A minibinder against a Parcubacteria phosphatase domain protein

The target is a tyrosine specific protein phosphatases domain-containing protein from the Parcubacteria group.

Target sequence: MPNKIVDTFNHLFGRKGFDYDQITDEVVIGTNMCCQYGFSKELLSKGVQADISLEEDRIDTPKGIDYYLWLPTKDREAPTPEALALGVKTIEFLVDRKIKTYIHCKNGHGRAPTLFAAYLIQKGMSVEEAIRSVTKARPTVHLQEVQIEALRKFKSQA

Starting binder sequence: MRRAAAGWSAAIMIVEDPDNDYYLVVLDADGRFYIRFRVRDPEDAERFIDRFEAEGDLTPEEAIDLLFELA

Here is the predicted structure of the unmutated complex.
């Protein structure tokens, strides 16, 4: 709560710097600022070696990255069930090997959090618990109704 | 070295980086995904392509499972 006023100001008047949050020991979620000209040296210096993008308009340039997955998803829409399955399988592979992973879309508010929430659901959380967990770690997370429904469908099949 | 296997819904290739790193790339023909995983031993990547070509009818899911087995 101590950053609520600063967060509101940044939302209204634009953000400074590279906006990302550490979600777990292995997973970071943020914006596409990782990836403007090659992969972010800041994230590489933190030990990130995997990049998962849900941004639809571009494939990243993953120089310095050992593992790259692109799952193009339209802004404000949900990944398909097949994209969620592949994305969750990839996150499991990386996390099981302690590979630090950056997951992003354009803003890191919807699509990327949806994928990570699906991973948490696969690990046993309810849909609501998964969304709360990601949102606690990254307060700017805001899923669209279609994204929440995709997670409900994912849970029913998990 | 550059080696490619073209399939029904995926193109798979080994791409050598100028720094002698090898990557196994799976590009979905319908644009649903793109994978680029580093391979530390190029023989593992060659075995992947050999198995993919020998089996001839792998689904995209089976090809990706094979990729994770060898990556």
């Amino acid at each position: 709560m101590p950053n609520k006023i600063v967060d509101t100001f940044n939302h209204l008047f634009g953000r400074k710097g590279f906006d990302y949050d550490q979600i777990t020991d292995e997973v970071v979620i943020g914006t596409n600022m990782c990836c403007q000209y090659g992969f972010s040296k800041e994230l590489l210096s933190k030990g990130v070696q995997a990049d998962i993008s849900l941004e639809e308009d571009r494939i990243d340039t993953p120089k310095g990255i050992d593992y790259y997955l692109w799952l193009p998803t339209k802004d404000r829409e949900a990944p398909t069930p097949e994209a969620l399955a592949l994305g969750v399988k990839t996150i499991e592979f990386l996390v099981d090997r302690k590979i630090k992973t950056y997951i992003h879309c354009k803003n890191g508010h919807g699509r990327a959090p949806t994928l990570f929430a699906a991973y948490l659901i696969q690990k046993g959380m309810s849909v609501e618990e998964a969304i709360r967990s990601v949102t606690k770690a990254r307060p700017t997370v805001h899923l669209q109704e279609v994204q929440i429904e995709a997670l409900r469908k994912f849970k029913s099949q998990a | 070295m550059r080696r490619a296997a073209a399939g029904w819904s995926a193109a798979i290739m080994i791409v050598e980086d100028p720094d002698n790193d090898y990557y196994l790339v799976v590009l979905d023909a319908d644009g649903r995904f793109y994978i680029r995983f580093r391979v530390r031993d190029p023989e593992d990547a060659e075995r992947f392509i050999d198995r993919f070509e020998a089996e001839g009818d792998l689904t995209p899911e089976e090809a990706i499972d094979l990729l994770f087995e060898l990556a």

Nothing here comes from an experiment: all structures and all changes in binding are computed predictions.

The first mutant of the starting binder is Y23F/P60N, and its predicted binding is stronger. Binder position 23, on the third strand, only grazes target I65 and D66, with or without the hydroxyl. In the binder's second helix, P60 has no lasting contact with the target, whereas N60 just reaches target E82, and nearby binder I64 gains a contact with target K89. Replacing the proline may let the helix settle closer to the target, but the effects of the two substitutions cannot be separated. Both are kept, and this mutant becomes the incumbent, the design on which further substitutions are made and against which they are judged.

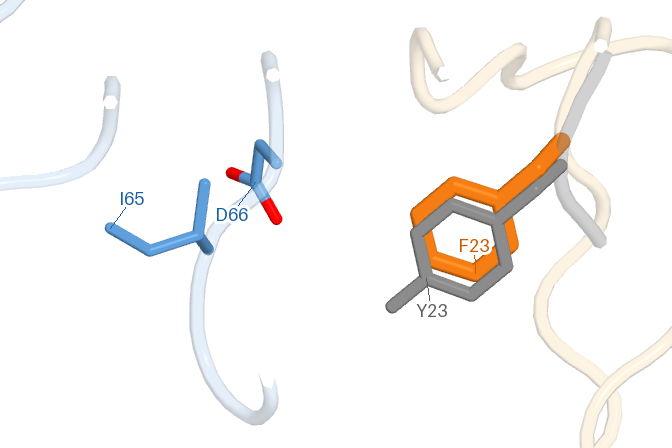
Y23F beside target I65 and D66, with the old side chain in gray, the new one in orange and target residues in blue. Only one of the repeated predictions is pictured each time, with dashes for its possible hydrogen bonds; a bond that most other predictions lack is treated as absent in the text.

Y34A leaves predicted binding about the same. On the binder's fourth strand, Y34 lies against target I59, Y68 and W70 and forms a backbone hydrogen bond with W70. Alanine gives up I59 and Y68 but retains both the hydrogen bond and some packing with W70. The position therefore seems to contribute mainly through its backbone, and the incumbent stays.

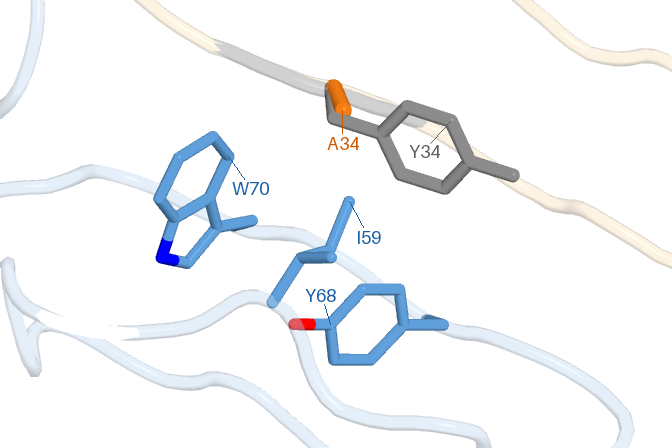
Y34A with target I59, Y68 and W70.

The R38N mutant is expected to be a weaker binder. Farther along the fourth strand, R38 pairs its backbone with target D66, rests against that residue and forms a salt bridge with it. Asparagine preserves the pairing and packing but offers a neutral hydrogen bond in place of the salt bridge. Binder R40 picks up a bridge to D66 without making good the loss, which suggests that the positive charge is more useful at position 38. The incumbent keeps its arginine.

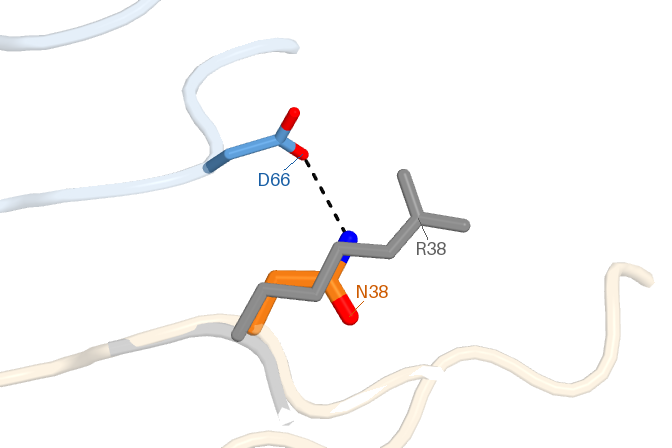
R38N next to target D66.

With F37L/R38I, predicted binding is much weaker. Binder L37 still meets target Y67, and binder I38 keeps the backbone bond to target D66 but cannot form the salt bridge. The changes spread: binder I35 loses target L86, and binder I64 and F68 both lose target K89. New salt bridges from binder R32 to target E82 and binder R40 to target D66 do not compensate, nor does a contact between binder E61 and target K89. The binder appears to sit differently, though neither substitution can be blamed alone, and both are dropped.

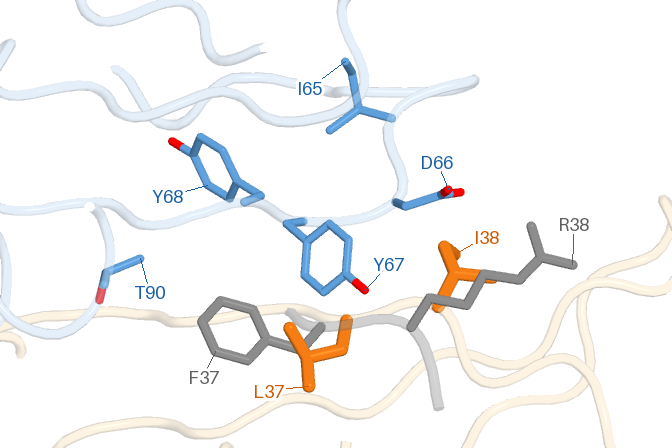
F37L/R38I among target I65, D66, Y67, Y68 and T90.

F33V/Y34F gives weaker predicted binding. In the incumbent, F33 on the fourth strand presses against L86 of a target helix. The shorter valine loses that contact and only brushes target I59, Y68 and W70. Binder F34 keeps its backbone bond to target W70 and now reaches L86 itself, while binder I35 loses L86 and binder R32 moves against target I59 and W70. This reshuffled packing is plausibly a poor replacement for the original, and the mutant is set aside.

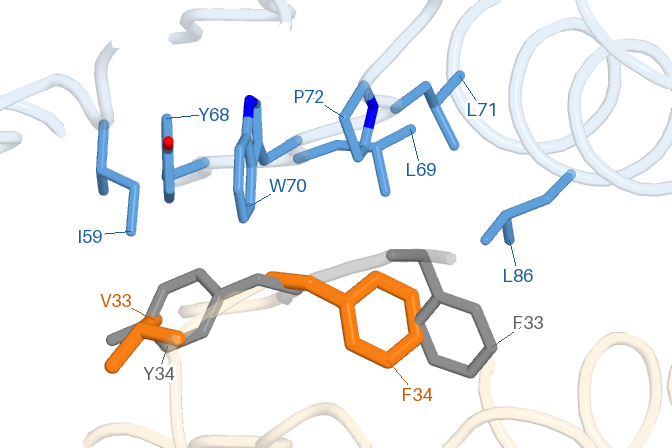
F33V/Y34F with target I59, Y68, W70 and L86 among the surrounding residues.

For G31A/R36P, predicted binding is far weaker. Binder G31 sits in a loop at the fringe of target W70 and P72, and binder R36, on the fourth strand, forms a backbone hydrogen bond with target Y68. The mutant cannot be placed reliably on the target, so there are no new contacts to interpret. Proline lacks an amide hydrogen and could disrupt strand pairing, while alanine could strain a loop shaped around glycine. Either explanation remains conjecture, and neither substitution is kept.

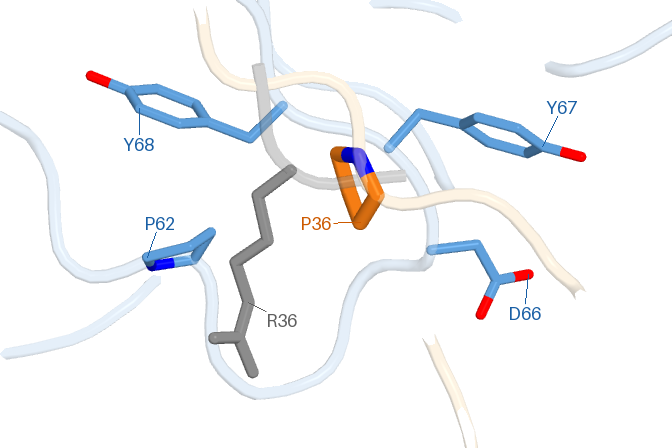
R36P near target P62, D66, Y67 and Y68.

R36V/F68Y is expected to be a much weaker binder. Binder V36 maintains the backbone bond to target Y68 and adds packing with that residue and target P62. On the binder's second helix, F68 lies across target K89, T90 and F93, and the tyrosine replacing it keeps these neighbors and adds a hydrogen bond to T90. The contacts alone do not explain the decline. One possibility is that removing water from the hydroxyl costs more than the new bond repays, but the valine may also be responsible. The incumbent stands.

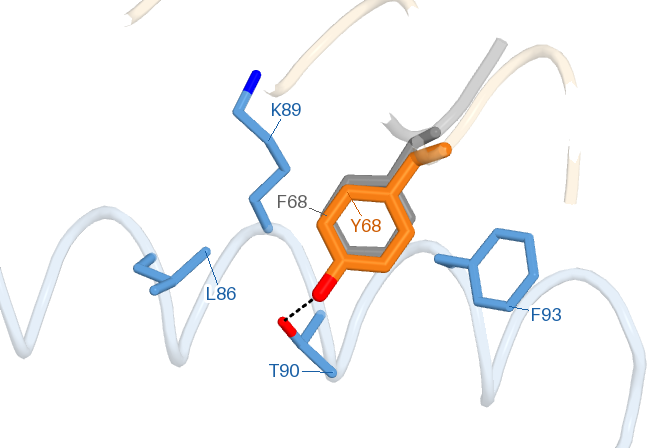
F68Y facing target L86, K89, T90 and F93.

The single substitution F33A makes predicted binding much weaker. Where the binder's phenylalanine sits firmly against target L86, alanine makes only glancing contact with target W70, L71, P72 and L86. With no other substitution present, the loss belongs to position 33. A methyl group is presumably too small to cover this nonpolar patch, and F33 is retained.

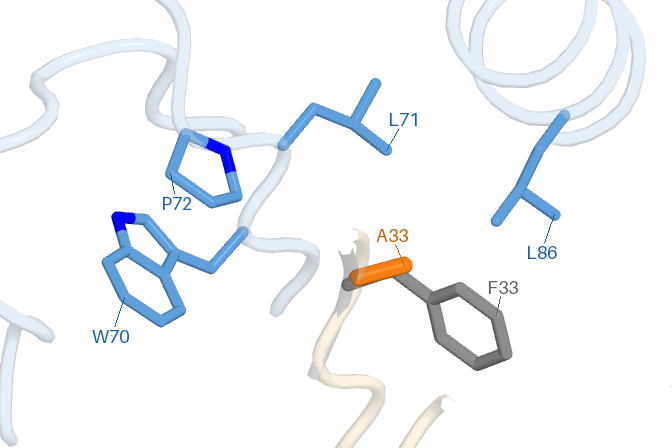
F33A with target W70, L71, P72 and L86.

With A71V, predicted binding is stronger. Position 71 ends the binder chain, just beyond the second helix, and touches target F93 as either alanine or valine. The branched side chain probably covers more of the aromatic ring without bringing in a polar group. Elsewhere, binder F37 gains a contact with target Y68, and binder N60 settles against target E82. The mutant becomes the incumbent, which now carries Y23F/P60N/A71V.

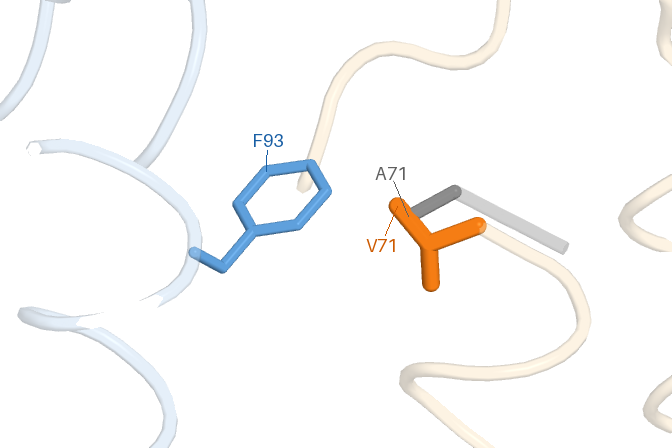
A71V beside target F93.

Y34A/F68M is expected to be a weaker binder than this new incumbent. Binder A34 holds on to target W70 but loses target Y68, and binder M68 meets target K89, T90 and F93 as the phenylalanine does. Binder I35, N60 and I64 lose their contacts with target L86, E82 and A85, respectively. Because Y34A alone makes little difference in the earlier background, suspicion falls on the methionine, whose flexible chain may brace the helix less well than a flat ring. The pair is not adopted.

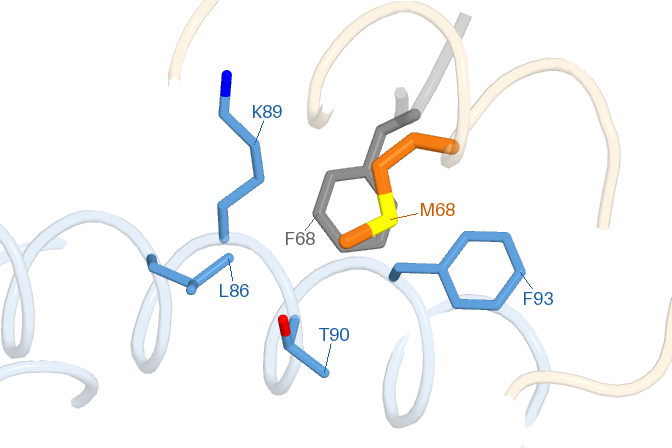
F68M against target L86, K89, T90 and F93.

Predicted binding of R36K/F68N is much weaker. Lysine at binder position 36 preserves the charge and the backbone bond to target Y68. Binder N68, however, touches only target F93, having lost K89 and T90. Binder F37, N60 and I64 also part from target Y68, E82 and A85, respectively, although binder I35 gains target L69. A small polar residue on a largely nonpolar stretch of helix is the likelier cause, but the lysine is not tested separately. The incumbent is unchanged.

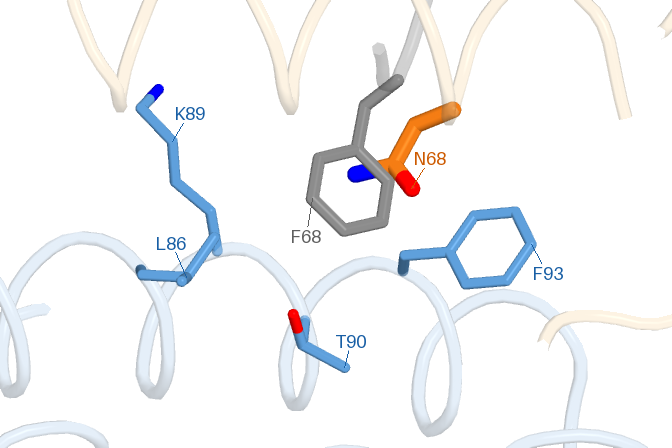
F68N with target L86, K89, T90 and F93.

The F33W mutant is expected to be a far weaker binder. Tryptophan keeps the contact with target L86 and adds one with target L71, so lost packing does not account for the result. The larger indole may fit awkwardly, or its ring NH may be poorly accommodated among nonpolar neighbors. Taken with F33A, this suggests a site that is particular about size and shape, and phenylalanine stays.

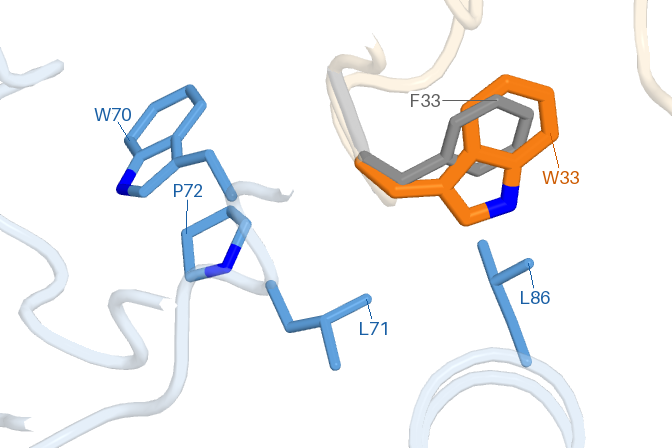
F33W among target W70, L71, P72 and L86.

D65E/F68M yields weaker predicted binding. On the binder's second helix, D65 scarcely reaches target K89, whereas the longer glutamate forms a salt bridge with it. Binder M68 again retains target K89, T90 and F93. An exposed salt bridge often gains little because water competes for both charges, and here it may fail to offset the missing ring. Both mutants containing F68M fall behind, which supports that reading without proving it. Neither substitution is carried forward.

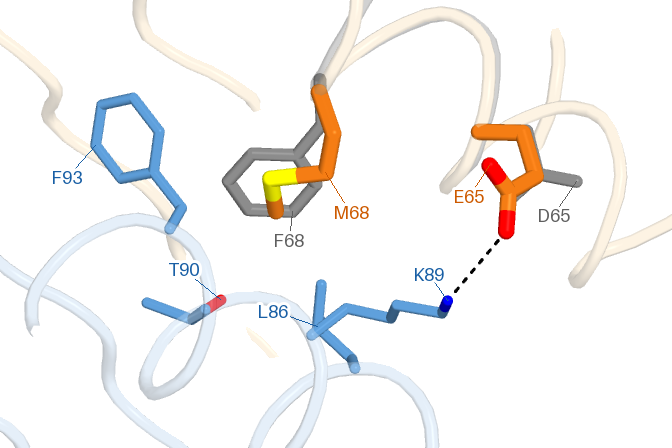
D65E/F68M alongside target L86, K89, T90 and F93.

For Y34Q/F37L, predicted binding is much weaker. Binder Q34 keeps its backbone bond and packing with target W70 but loses target Y68. Binder F37 spans target Y67, Y68 and T90 in this incumbent, whereas leucine reaches only Y67. Binder R36 gains packing with target Y68, but binder F23, N60 and I64 lose target D66, E82 and A85, respectively. Both mutants containing F37L fare badly, suggesting that the ring helps fill the space between the target's strand and helix, although that substitution is never made alone. The incumbent holds.

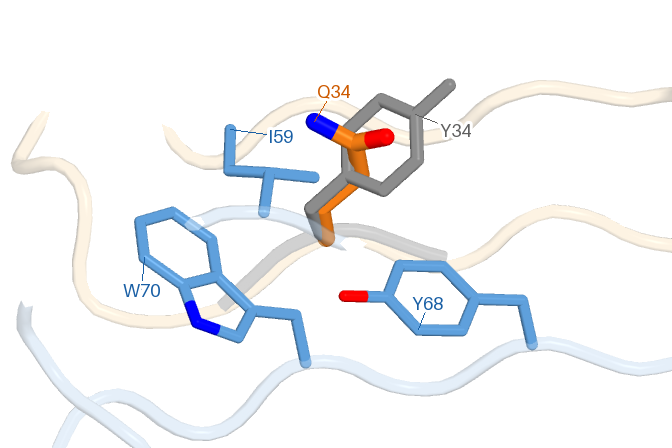
Y34Q near target I59, Y68 and W70.

F33Y is expected to be a much weaker binder. Tyrosine lies against target L86 just as phenylalanine does, so the contacts offer no explanation. The only chemical difference is a hydroxyl at the tip of the ring, which may crowd the site or be buried without a partner. The incumbent keeps F33.

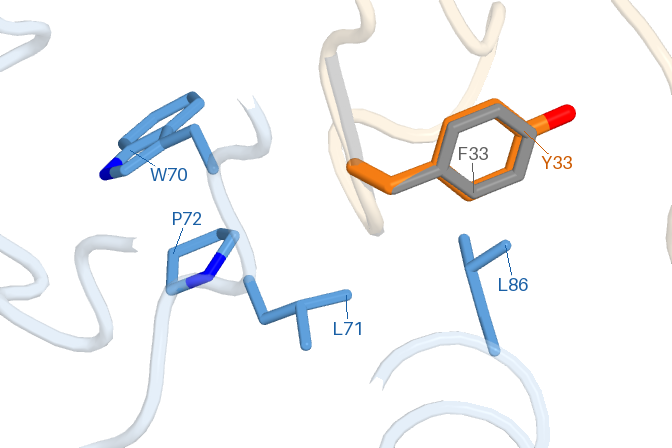
F33Y beside target W70, L71, P72 and L86.

Y34A, now made on the incumbent that carries V71, leaves predicted binding essentially unchanged. Alanine loses target Y68 while preserving the backbone bond and packing with target W70. This reinforces the inference that the ring at binder position 34 is dispensable, and that methionine is the costly part of Y34A/F68M. With no clear gain, the incumbent remains.

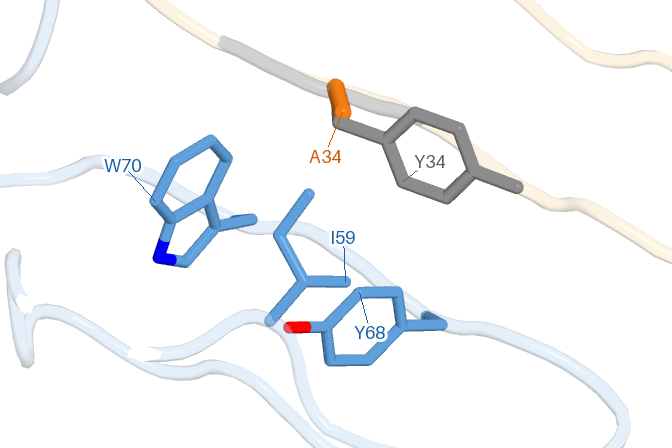
Y34A shown with target I59, Y68 and W70.

The best design overall is Y23F/P60N/A71V. Its predicted binding is much stronger than that of the starting binder, and its interface is modelled with confidence.

Final binder sequence: MRRAAAGWSAAIMIVEDPDNDYFLVVLDADGRFYIRFRVRDPEDAERFIDRFEAEGDLTNEEAIDLLFELV

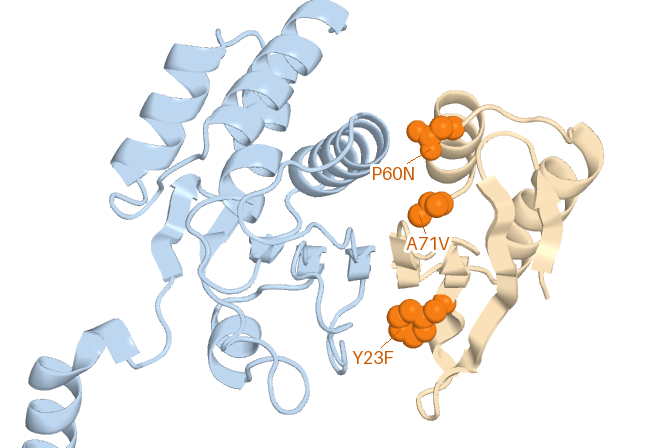
The whole final complex, with the target in pale blue, the binder in pale orange and the side chains of Y23F/P60N/A71V as orange spheres.

The predictions favor a binder that pairs a strand with the target's backbone and covers the neighboring target helix with nonpolar side chains. Binder positions 34, 36 and 38 supply the backbone hydrogen bonds to target W70, Y68 and D66. Position 34 accepts alanine about as well as tyrosine, while position 38 does best with arginine, which can form a salt bridge with D66. Arginine is also the safest choice at 36, where replacements appear only in unfavorable double mutants and proline is chemically ill suited to pairing.

Among the nonpolar positions, the clearest preference is for phenylalanine at binder position 33, against target L86: alanine, tryptophan and tyrosine each make predicted binding much weaker. Double mutants point less directly to phenylalanine at 37, against target Y67, Y68 and T90, and at 68, against target K89, T90 and F93. Binder I35 and I64 complete the packing around target L86. The predicted gains lie at the margins, with valine at binder position 71 against target F93, and with binder F23 and N60, taken together, beside target D66 and E82. The predictions argue against shrinking the central rings, enlarging the one at 33 or adding polar groups to them, even when the mutant shows an extra contact or hydrogen bond.